The target is a DUF4442 domain-containing protein from Opitutae, and the sequence used here may be a single domain of it. Its binding site is mostly helical surface, bordered by a short stretch of strand.

Target sequence: MKATDLALNRALGILDAPAGADHLLEMPFTPLVQNHLGTMHAAAQFALAEAASAECLQRHFGATLGPVFAVMRGVEVGYRRPATGDLLAYGQPDASTLTGLIDTLRHRGRTKAVILIDLKDRTGTLTFHGQFEWFISLAPPTPP

The starting design is a 93-residue minibinder: SKKLAKAIRKAMKKMKKEIKESIKAVGDSSPVKDLVKEFDALVKKINKLLDEAAKLPENSPEYRAKEREIRKLFTELDPVYVKILDILKKLRQ

The predicted pose of the binder on its target:
Amino acid sequence: MKATDLALNRALGILDAPAGADHLLEMPFTPLVQNHLGTMHAAAQFALAEAASAECLQRHFGATLGPVFAVMRGVEVGYRRPATGDLLAYGQPDASTLTGLIDTLRHRGRTKAVILIDLKDRTGTLTFHGQFEWFISLAPPTPP
Amino acid sequence: SKKLAKAIRKAMKKMKKEIKESIKAVGDSSPVKDLVKEFDALVKKINKLLDEAAKLPENSPEYRAKEREIRKLFTELDPVYVKILDILKKLRQ
Repeated sequence: MKATDLALNRALGILDAPAGADHLLEMPFTPLVQNHLGTMHAAAQFALAEAASAECLQRHFGATLGPVFAVMRGVEVGYRRPATGDLLAYGQPDASTLTGLIDTLRHRGRTKAVILIDLKDRTGTLTFHGQFEWFISLAPPTPP
Repeated sequence: SKKLAKAIRKAMKKMKKEIKESIKAVGDSSPVKDLVKEFDALVKKINKLLDEAAKLPENSPEYRAKEREIRKLFTELDPVYVKILDILKKLRQ
């Protein structure tokens, strides 16, 4: 399932990046996502980054993983420069996730994955940096 | 980075070891011969790019472009590795 197929993400105006782009997703700077100061709401930036982290996970590992259960387990985020225009979401797994996710999941039935997300405006200004920790399992997760 | 390069080399060595052990357990490499050739070709290409990246300043655009290519190739290695192991696992059952 693509991140842009989810109803919340469509409602926020989250879009796929153009074919061949280095980034994963975009959020147009519409009135819906703006605060009273004319910048993008912190919550809208978080929603874009979270969607991009799921998209990154799917693109890097989805075909190899097959059916899995994935839930967000933790986040560390920092807001940088004010967001005053369209945002582009860049993402990649950290080194240990890149190299170990598939093997750990196959051998242990469960693993964590850490996805690194940067949000930048069209001029390249960093507005958001985040670490998104996912818990991935072959069996349904135990309720908290 | 040097941490990324070390992680990738270690992972590729571990993958190859597991493939060799799985082939030995089945006693026949012929069902996965072409996939192992593809795996080895990707590993060789990744190792070459890692060597080239080690000669570049880590803050350079050239290094960042090389790192992106290395990461892309490693993600292509995963499905080949998994397919080899899945075929061999079914043959042992």

All structures and binding outcomes here are computer predictions, and none has been measured. The binder meets the target with helices 1 and 3. Each mutant is made from the baseline, the best design so far, and compared with it.

The D86K swap reverses a charge on binder helix 3, where Asp86 forms a salt bridge with target Arg106. For this mutant, we'd expect binding to be weaker than the baseline's. Lys86 finds no lasting partner, and binder Val82 also loses touch with Arg106. Trading an attraction for a like charge probably loosens this end of the interface, and the swap is dropped.

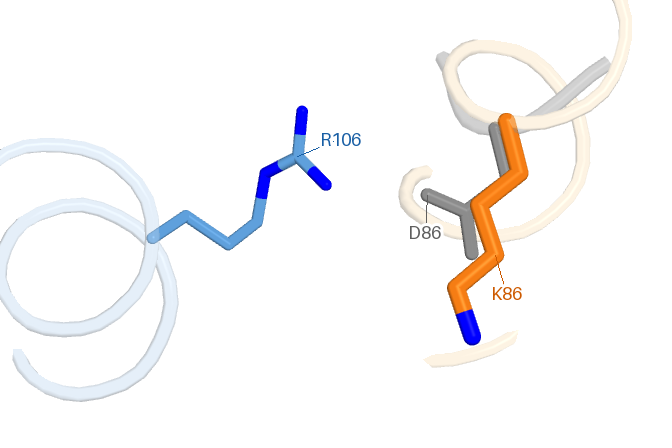
D86K beside target Arg106, with the old side chain in gray, the new one in orange and the target in blue. Here and below, any dashes link polar atoms that lie close in one sampled model; the text goes by what most predictions agree on, which may be fewer bonds.

F74I replaces Phe74 on binder helix 3, whose ring rests on target Leu98 and Thr99. Against the baseline, it is predicted to leave a far poorer binder. The mutant cannot be placed reliably on the target, so its contacts are unknown. The shorter, branched isoleucine plausibly fails to cover the surface that the ring spans.

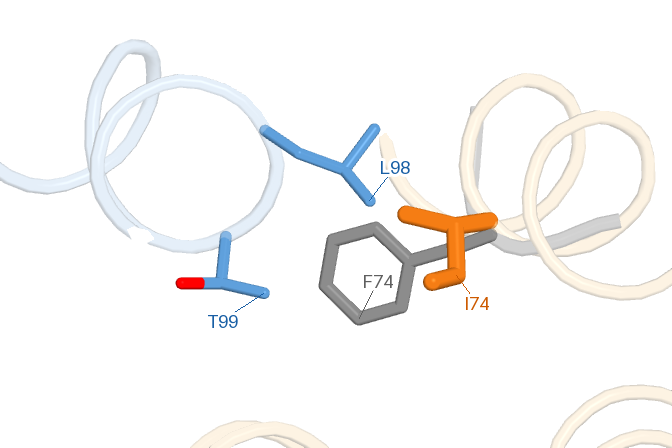
F74I laid onto the baseline's pose, with target Leu98 and Thr99.

I8Q puts a polar amide on binder helix 1, where Ile8 lies against target Thr99. The computed effect on binding is strongly negative. No dependable binding geometry emerges. Glutamine may be costly to bury here, or may disturb the packing of the binder's own helices.

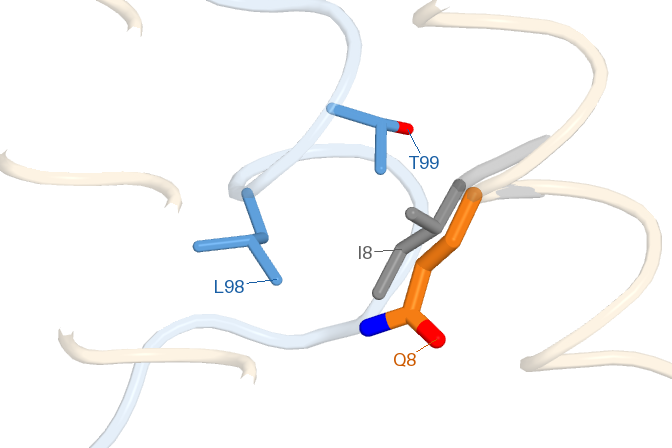
I8Q superimposed on the baseline's pose, near target Leu98 and Thr99.

K14Q/R71K/V82Y alters both contact helices. Binder Lys14 pairs with target Asp103, and binder Val82 touches target Thr64 and Arg106. Binder Arg71 lies along target Gln92 and Leu98 and hydrogen-bonds to the Pro93 backbone. The resulting mutant is predicted to be a much looser binder than the baseline. Its placement is uncertain, and the loss cannot be assigned to any one swap.

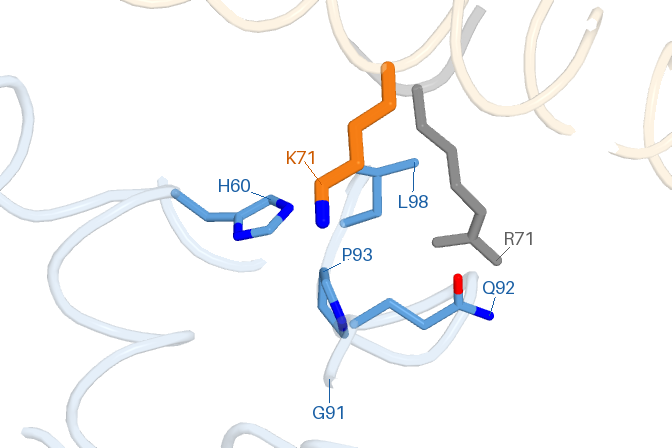
R71K laid onto the baseline's pose, with target Gln92, Pro93 and Leu98.

R71W/V82F/D86Y sets aromatic rings along binder helix 3, replacing the arginine at the target's strand and the valine and aspartate that meet target Arg106. In the prediction, this greatly weakens binding. No trustworthy pose is found. The combined bulk and the removal of polar anchors are both possible causes.

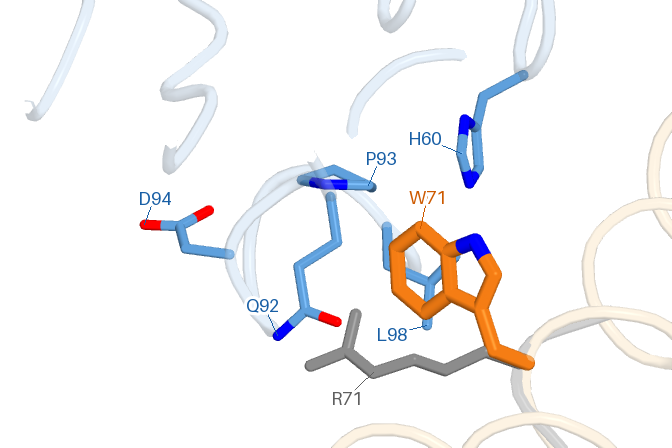
R71W overlaid on the baseline's pose, among target His60, Gln92, Pro93 and Leu98.

R71K alone keeps the positive charge of the binder residue that touches target Gln92, Pro93 and Leu98. Modelling suggests that the binder loses much of its affinity. Lys71 hydrogen-bonds to Gln92 and still meets Leu98, but the Pro93 backbone bond is gone, as is the contact of binder Ile8 with target Thr99. Lysine may give up arginine's fit without offering a compact nonpolar surface in return. Charge alone seems insufficient, and the starting design remains the baseline.

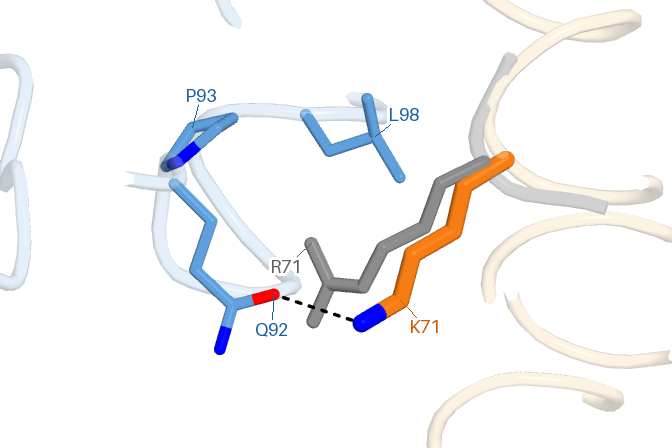
R71K with target Gln92, Pro93 and Leu98.

In A7M/K14E/F74Y, the binder residues replaced are Ala7, which touches target Thr99, Lys14, the partner of target Asp103, and Phe74, over target Leu98 and Thr99. We'd expect binding on par with the baseline's. Met7 reaches target Ala95 and Ser96, Tyr74 keeps the ring's contacts, and Glu14 has no stable partner. Binder Arg68 gains a salt bridge to target Asp22. These gains may offset the lost pairing with Asp103, but the mutant is not adopted.

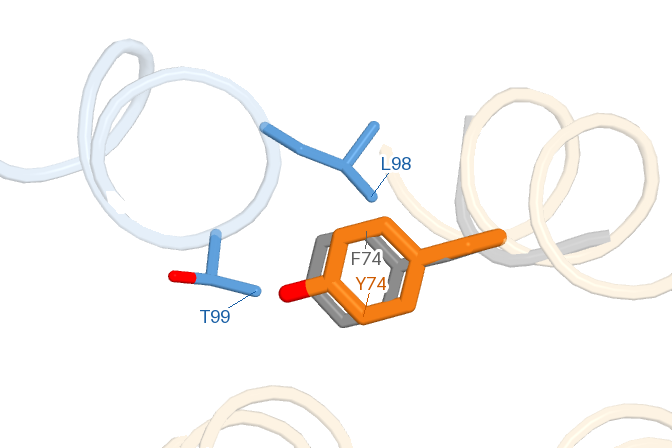
F74Y with target Leu98 and Thr99.

E18D/D78Y/L85F shortens binder Glu18, which hydrogen-bonds to target His107 and sits near the like charge of Asp103. It also enlarges binder Asp78 and Leu85, which lean on target Ile102 and Arg106 respectively. These swaps are predicted to leave a far poorer binder than the baseline. Tyr78 bonds to the backbone of target Leu98 and Thr99, but the pose shifts and binder Tyr81 loses its hydrogen bond to Asp103. Asp18 keeps the repulsion without the His107 bond, and Phe85 only grazes Arg106. The new bonds may come at the expense of the overall fit.

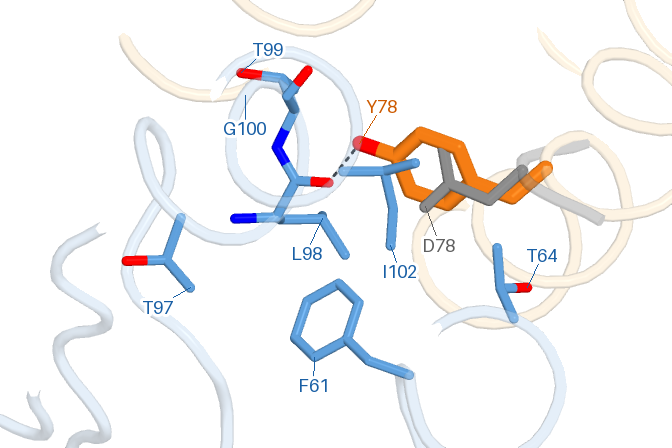
D78Y among target Phe61, Thr64, Leu98, Thr99 and Ile102.

A11H/F74T/Y81R changes binder Ala11, which faces target Thr99, binder Phe74, over target Leu98 and Thr99, and binder Tyr81, hydrogen-bonded to target Asp103. The predicted effect on binding is strongly negative. His11 bonds to the Thr99 backbone and Arg81 forms a salt bridge with Asp103, but Thr74 reaches only Leu98, and binder Val82 leaves target Thr64. Given F74I, loss of the ring is a reasonable suspect, and the added polar contacts apparently do not compensate.

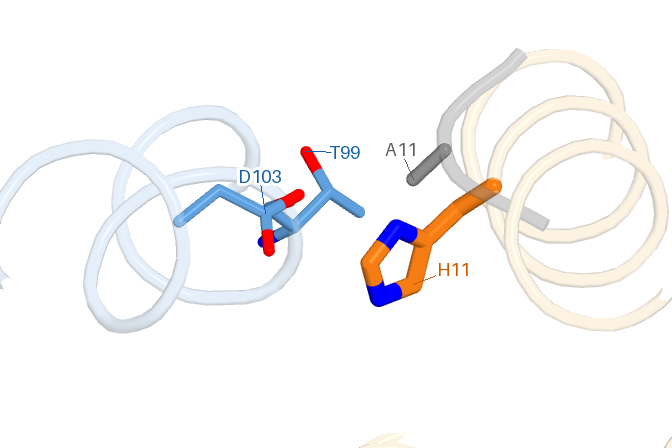
A11H with target Thr99 and Asp103.

L4W/V82W places tryptophans at opposite ends of the interface, where binder Leu4 touches target Ala95 and binder Val82 touches target Thr64 and Arg106. The resulting binder is expected to hold the target far more loosely than the baseline does. Trp4 scarcely reaches Ala95. Trp82 lies on target Ile102, Asp103 and Arg106, while binder Tyr81 loses its bond to Asp103. The large ring may crowd that bond out, though neither swap is tested alone.

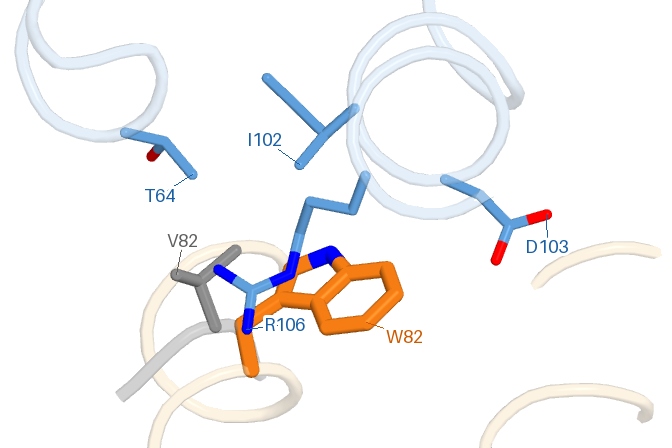
V82W with target Thr64, Ile102, Asp103 and Arg106.

E18H/R71F/F74Y replaces the binder's glutamate at target His107, its arginine at the target's strand, and its phenylalanine over target Leu98 and Thr99. As modelled, this greatly weakens binding, so the baseline stands. Phe71 lies against target Gln92, Pro93 and Leu98, and Tyr74 keeps its neighbours. His18 has no lasting contact, and the bond from binder Tyr81 to target Asp103 disappears. Since Tyr74 also occurs in a neutral mutant, suspicion falls more on the other swaps.

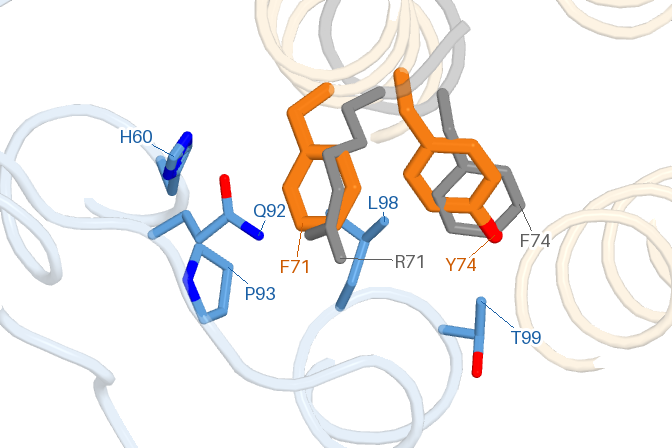
R71F/F74Y with target Gln92, Pro93, Leu98 and Thr99.

K14R exchanges one cation for another on binder helix 1, at the salt bridge with target Asp103. Modelling suggests that the binder gains affinity. Arg14 keeps the bridge, lies against Asp103 and adds a hydrogen bond to the backbone of target Thr99, although binder Ile8 eases away from that threonine. The broad guanidinium group can serve a carboxylate and a backbone carbonyl at once, which likely explains the gain. This mutant becomes the baseline.

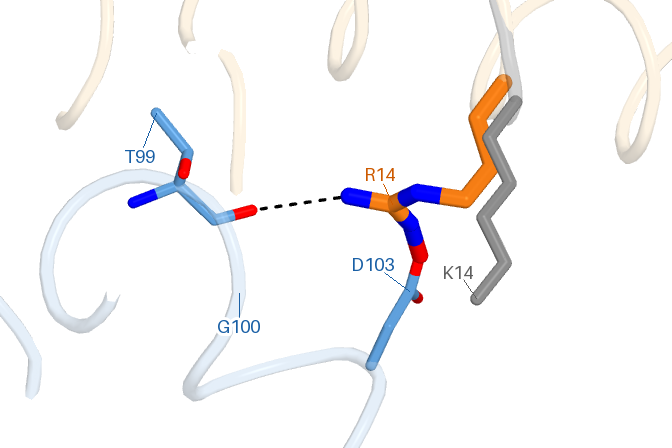
K14R with target Thr99, Gly100 and Asp103.

M15H/D78N changes binder Met15, which has no regular contact with the target, and binder Asp78, which rests on target Ile102. For this mutant, we'd expect stronger binding than the baseline's. His15 hydrogen-bonds to target Asp103, and Asn78 stays on Ile102. The new bond may help, as may having a neutral amide in place of a charge beside a hydrophobic residue. Their shares cannot be separated, and both swaps are carried forward.

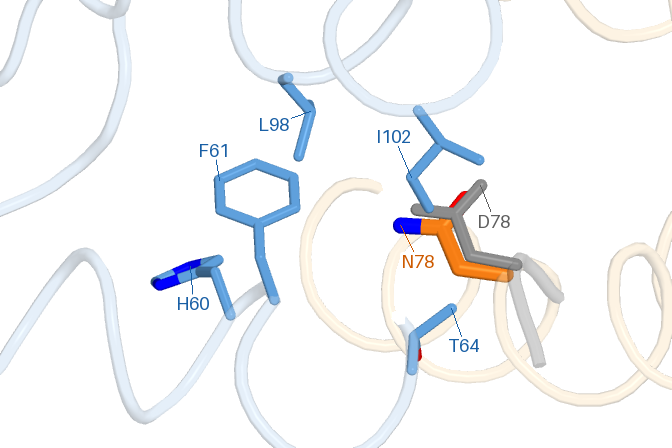
D78N among target Phe61, Thr64, Leu98 and Ile102.

A11Y/R14K/L85Y enlarges binder Ala11, against target Thr99, and binder Leu85, now only brushing target Arg106. It also returns binder Arg14, which links Thr99 and Asp103 on the target, to lysine. The prediction is a poorer binder than the baseline. Tyr11 still meets Thr99 and Tyr85 adds little, while Lys14 hardly reaches Asp103 and binder Tyr81 loses hold of it. The reversion probably contributes, in keeping with K14R, and the mutant is set aside.

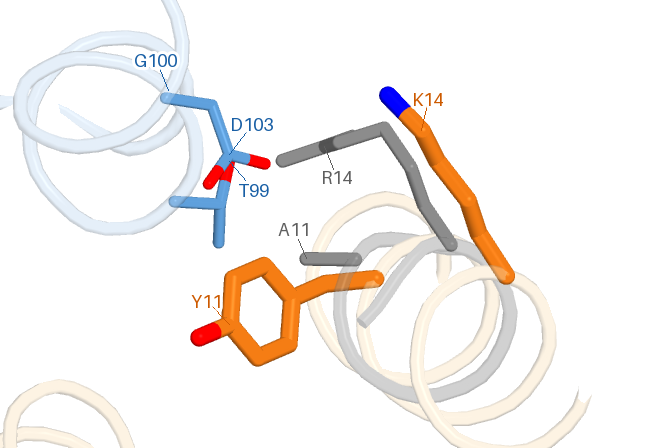
R14K/A11Y with target Thr99, Gly100 and Asp103.

I8A/R71I/F74I trims binder Ile8, by now in only glancing contact with target Leu98 and Thr99. It also puts isoleucine in place of binder Arg71, at target Gln92 and Pro93, and binder Phe74, over Leu98 and Thr99. The computed effect on binding is negative. Ile71 sits against Gln92 and Leu98, and binder Thr75 gains a hydrogen bond to target His60, but Ile74 reaches only Leu98. The missing ring is a likely cause, as with F74I alone, and the baseline is unchanged.

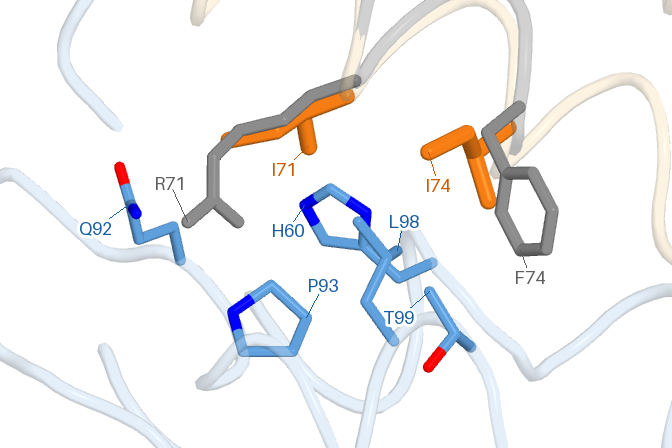
R71I/F74I with target His60, Gln92, Pro93, Leu98 and Thr99.

I8A/R71I/P79V repeats the swaps at the binder's lightly engaged Ile8 and strand-facing Arg71, and replaces its Pro79, which just skims target Thr64. The resulting mutant is predicted to be a tighter binder than the baseline, and it is kept. Val79 settles against Thr64, Ile71 meets target Gln92 and Leu98, and Ala8 stays peripheral. Binder Thr75 and Asn78 gain hydrogen bonds to target His60 and the Leu98 backbone respectively, and binder Tyr81 gains contact with target Ile102. Removing a proline may let helix 3 seat more closely. Compared with the previous mutant, however, this one both keeps Phe74 and adds Val79, so no single swap earns the credit.

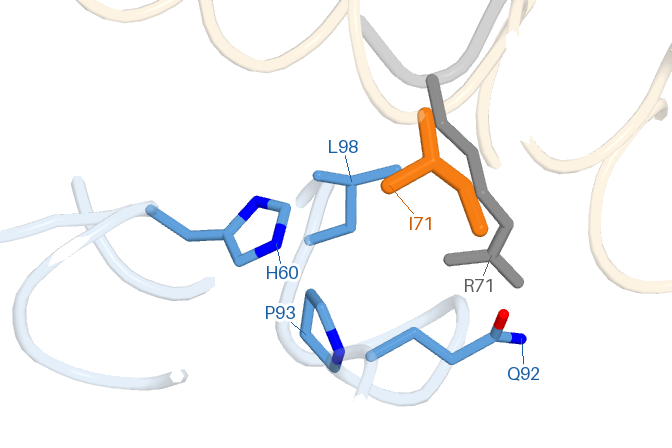
R71I with target His60, Gln92, Pro93 and Leu98.

The best design overall carries I8A/K14R/M15H/R71I/D78N/P79V. It is predicted to bind far better than the starting design, and its interface is modelled with confidence.

Final sequence: SKKLAKAARKAMKRHKKEIKESIKAVGDSSPVKDLVKEFDALVKKINKLLDEAAKLPENSPEYRAKEREIIKLFTELNVVYVKILDILKKLRQ

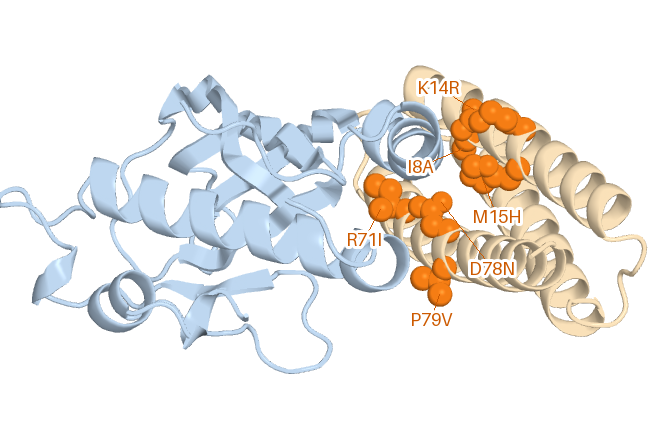
The final complex, with the target in pale blue, the binder in pale orange and the side chains that differ from the start as orange spheres.

The predictions favor a binder that covers the target's Leu98, Thr99 and Ile102 closely and surrounds its Asp103 with hydrogen-bond donors. On the binder, that means an aromatic ring at position 74, with Arg14, His15 and Tyr81 gathered around Asp103, and an acid at position 86 to meet target Arg106. With support only from combined swaps, they also favor a neutral amide at binder position 78 and compact branched side chains at 71 and 79. Binder Leu4, Ala7, Ala11, Thr75 and Val82 complete the contact surface.

The swaps to avoid, by the same predictions, are lysine at binder positions 71 or 86, glutamine at 8, and smaller nonaromatic residues at 74. Every mutant with an aromatic ring at 71, 78 or 82 also fares much worse, though always alongside other swaps. An added contact seems to help most when it leaves the central ring and the bonds to target Asp103 in place.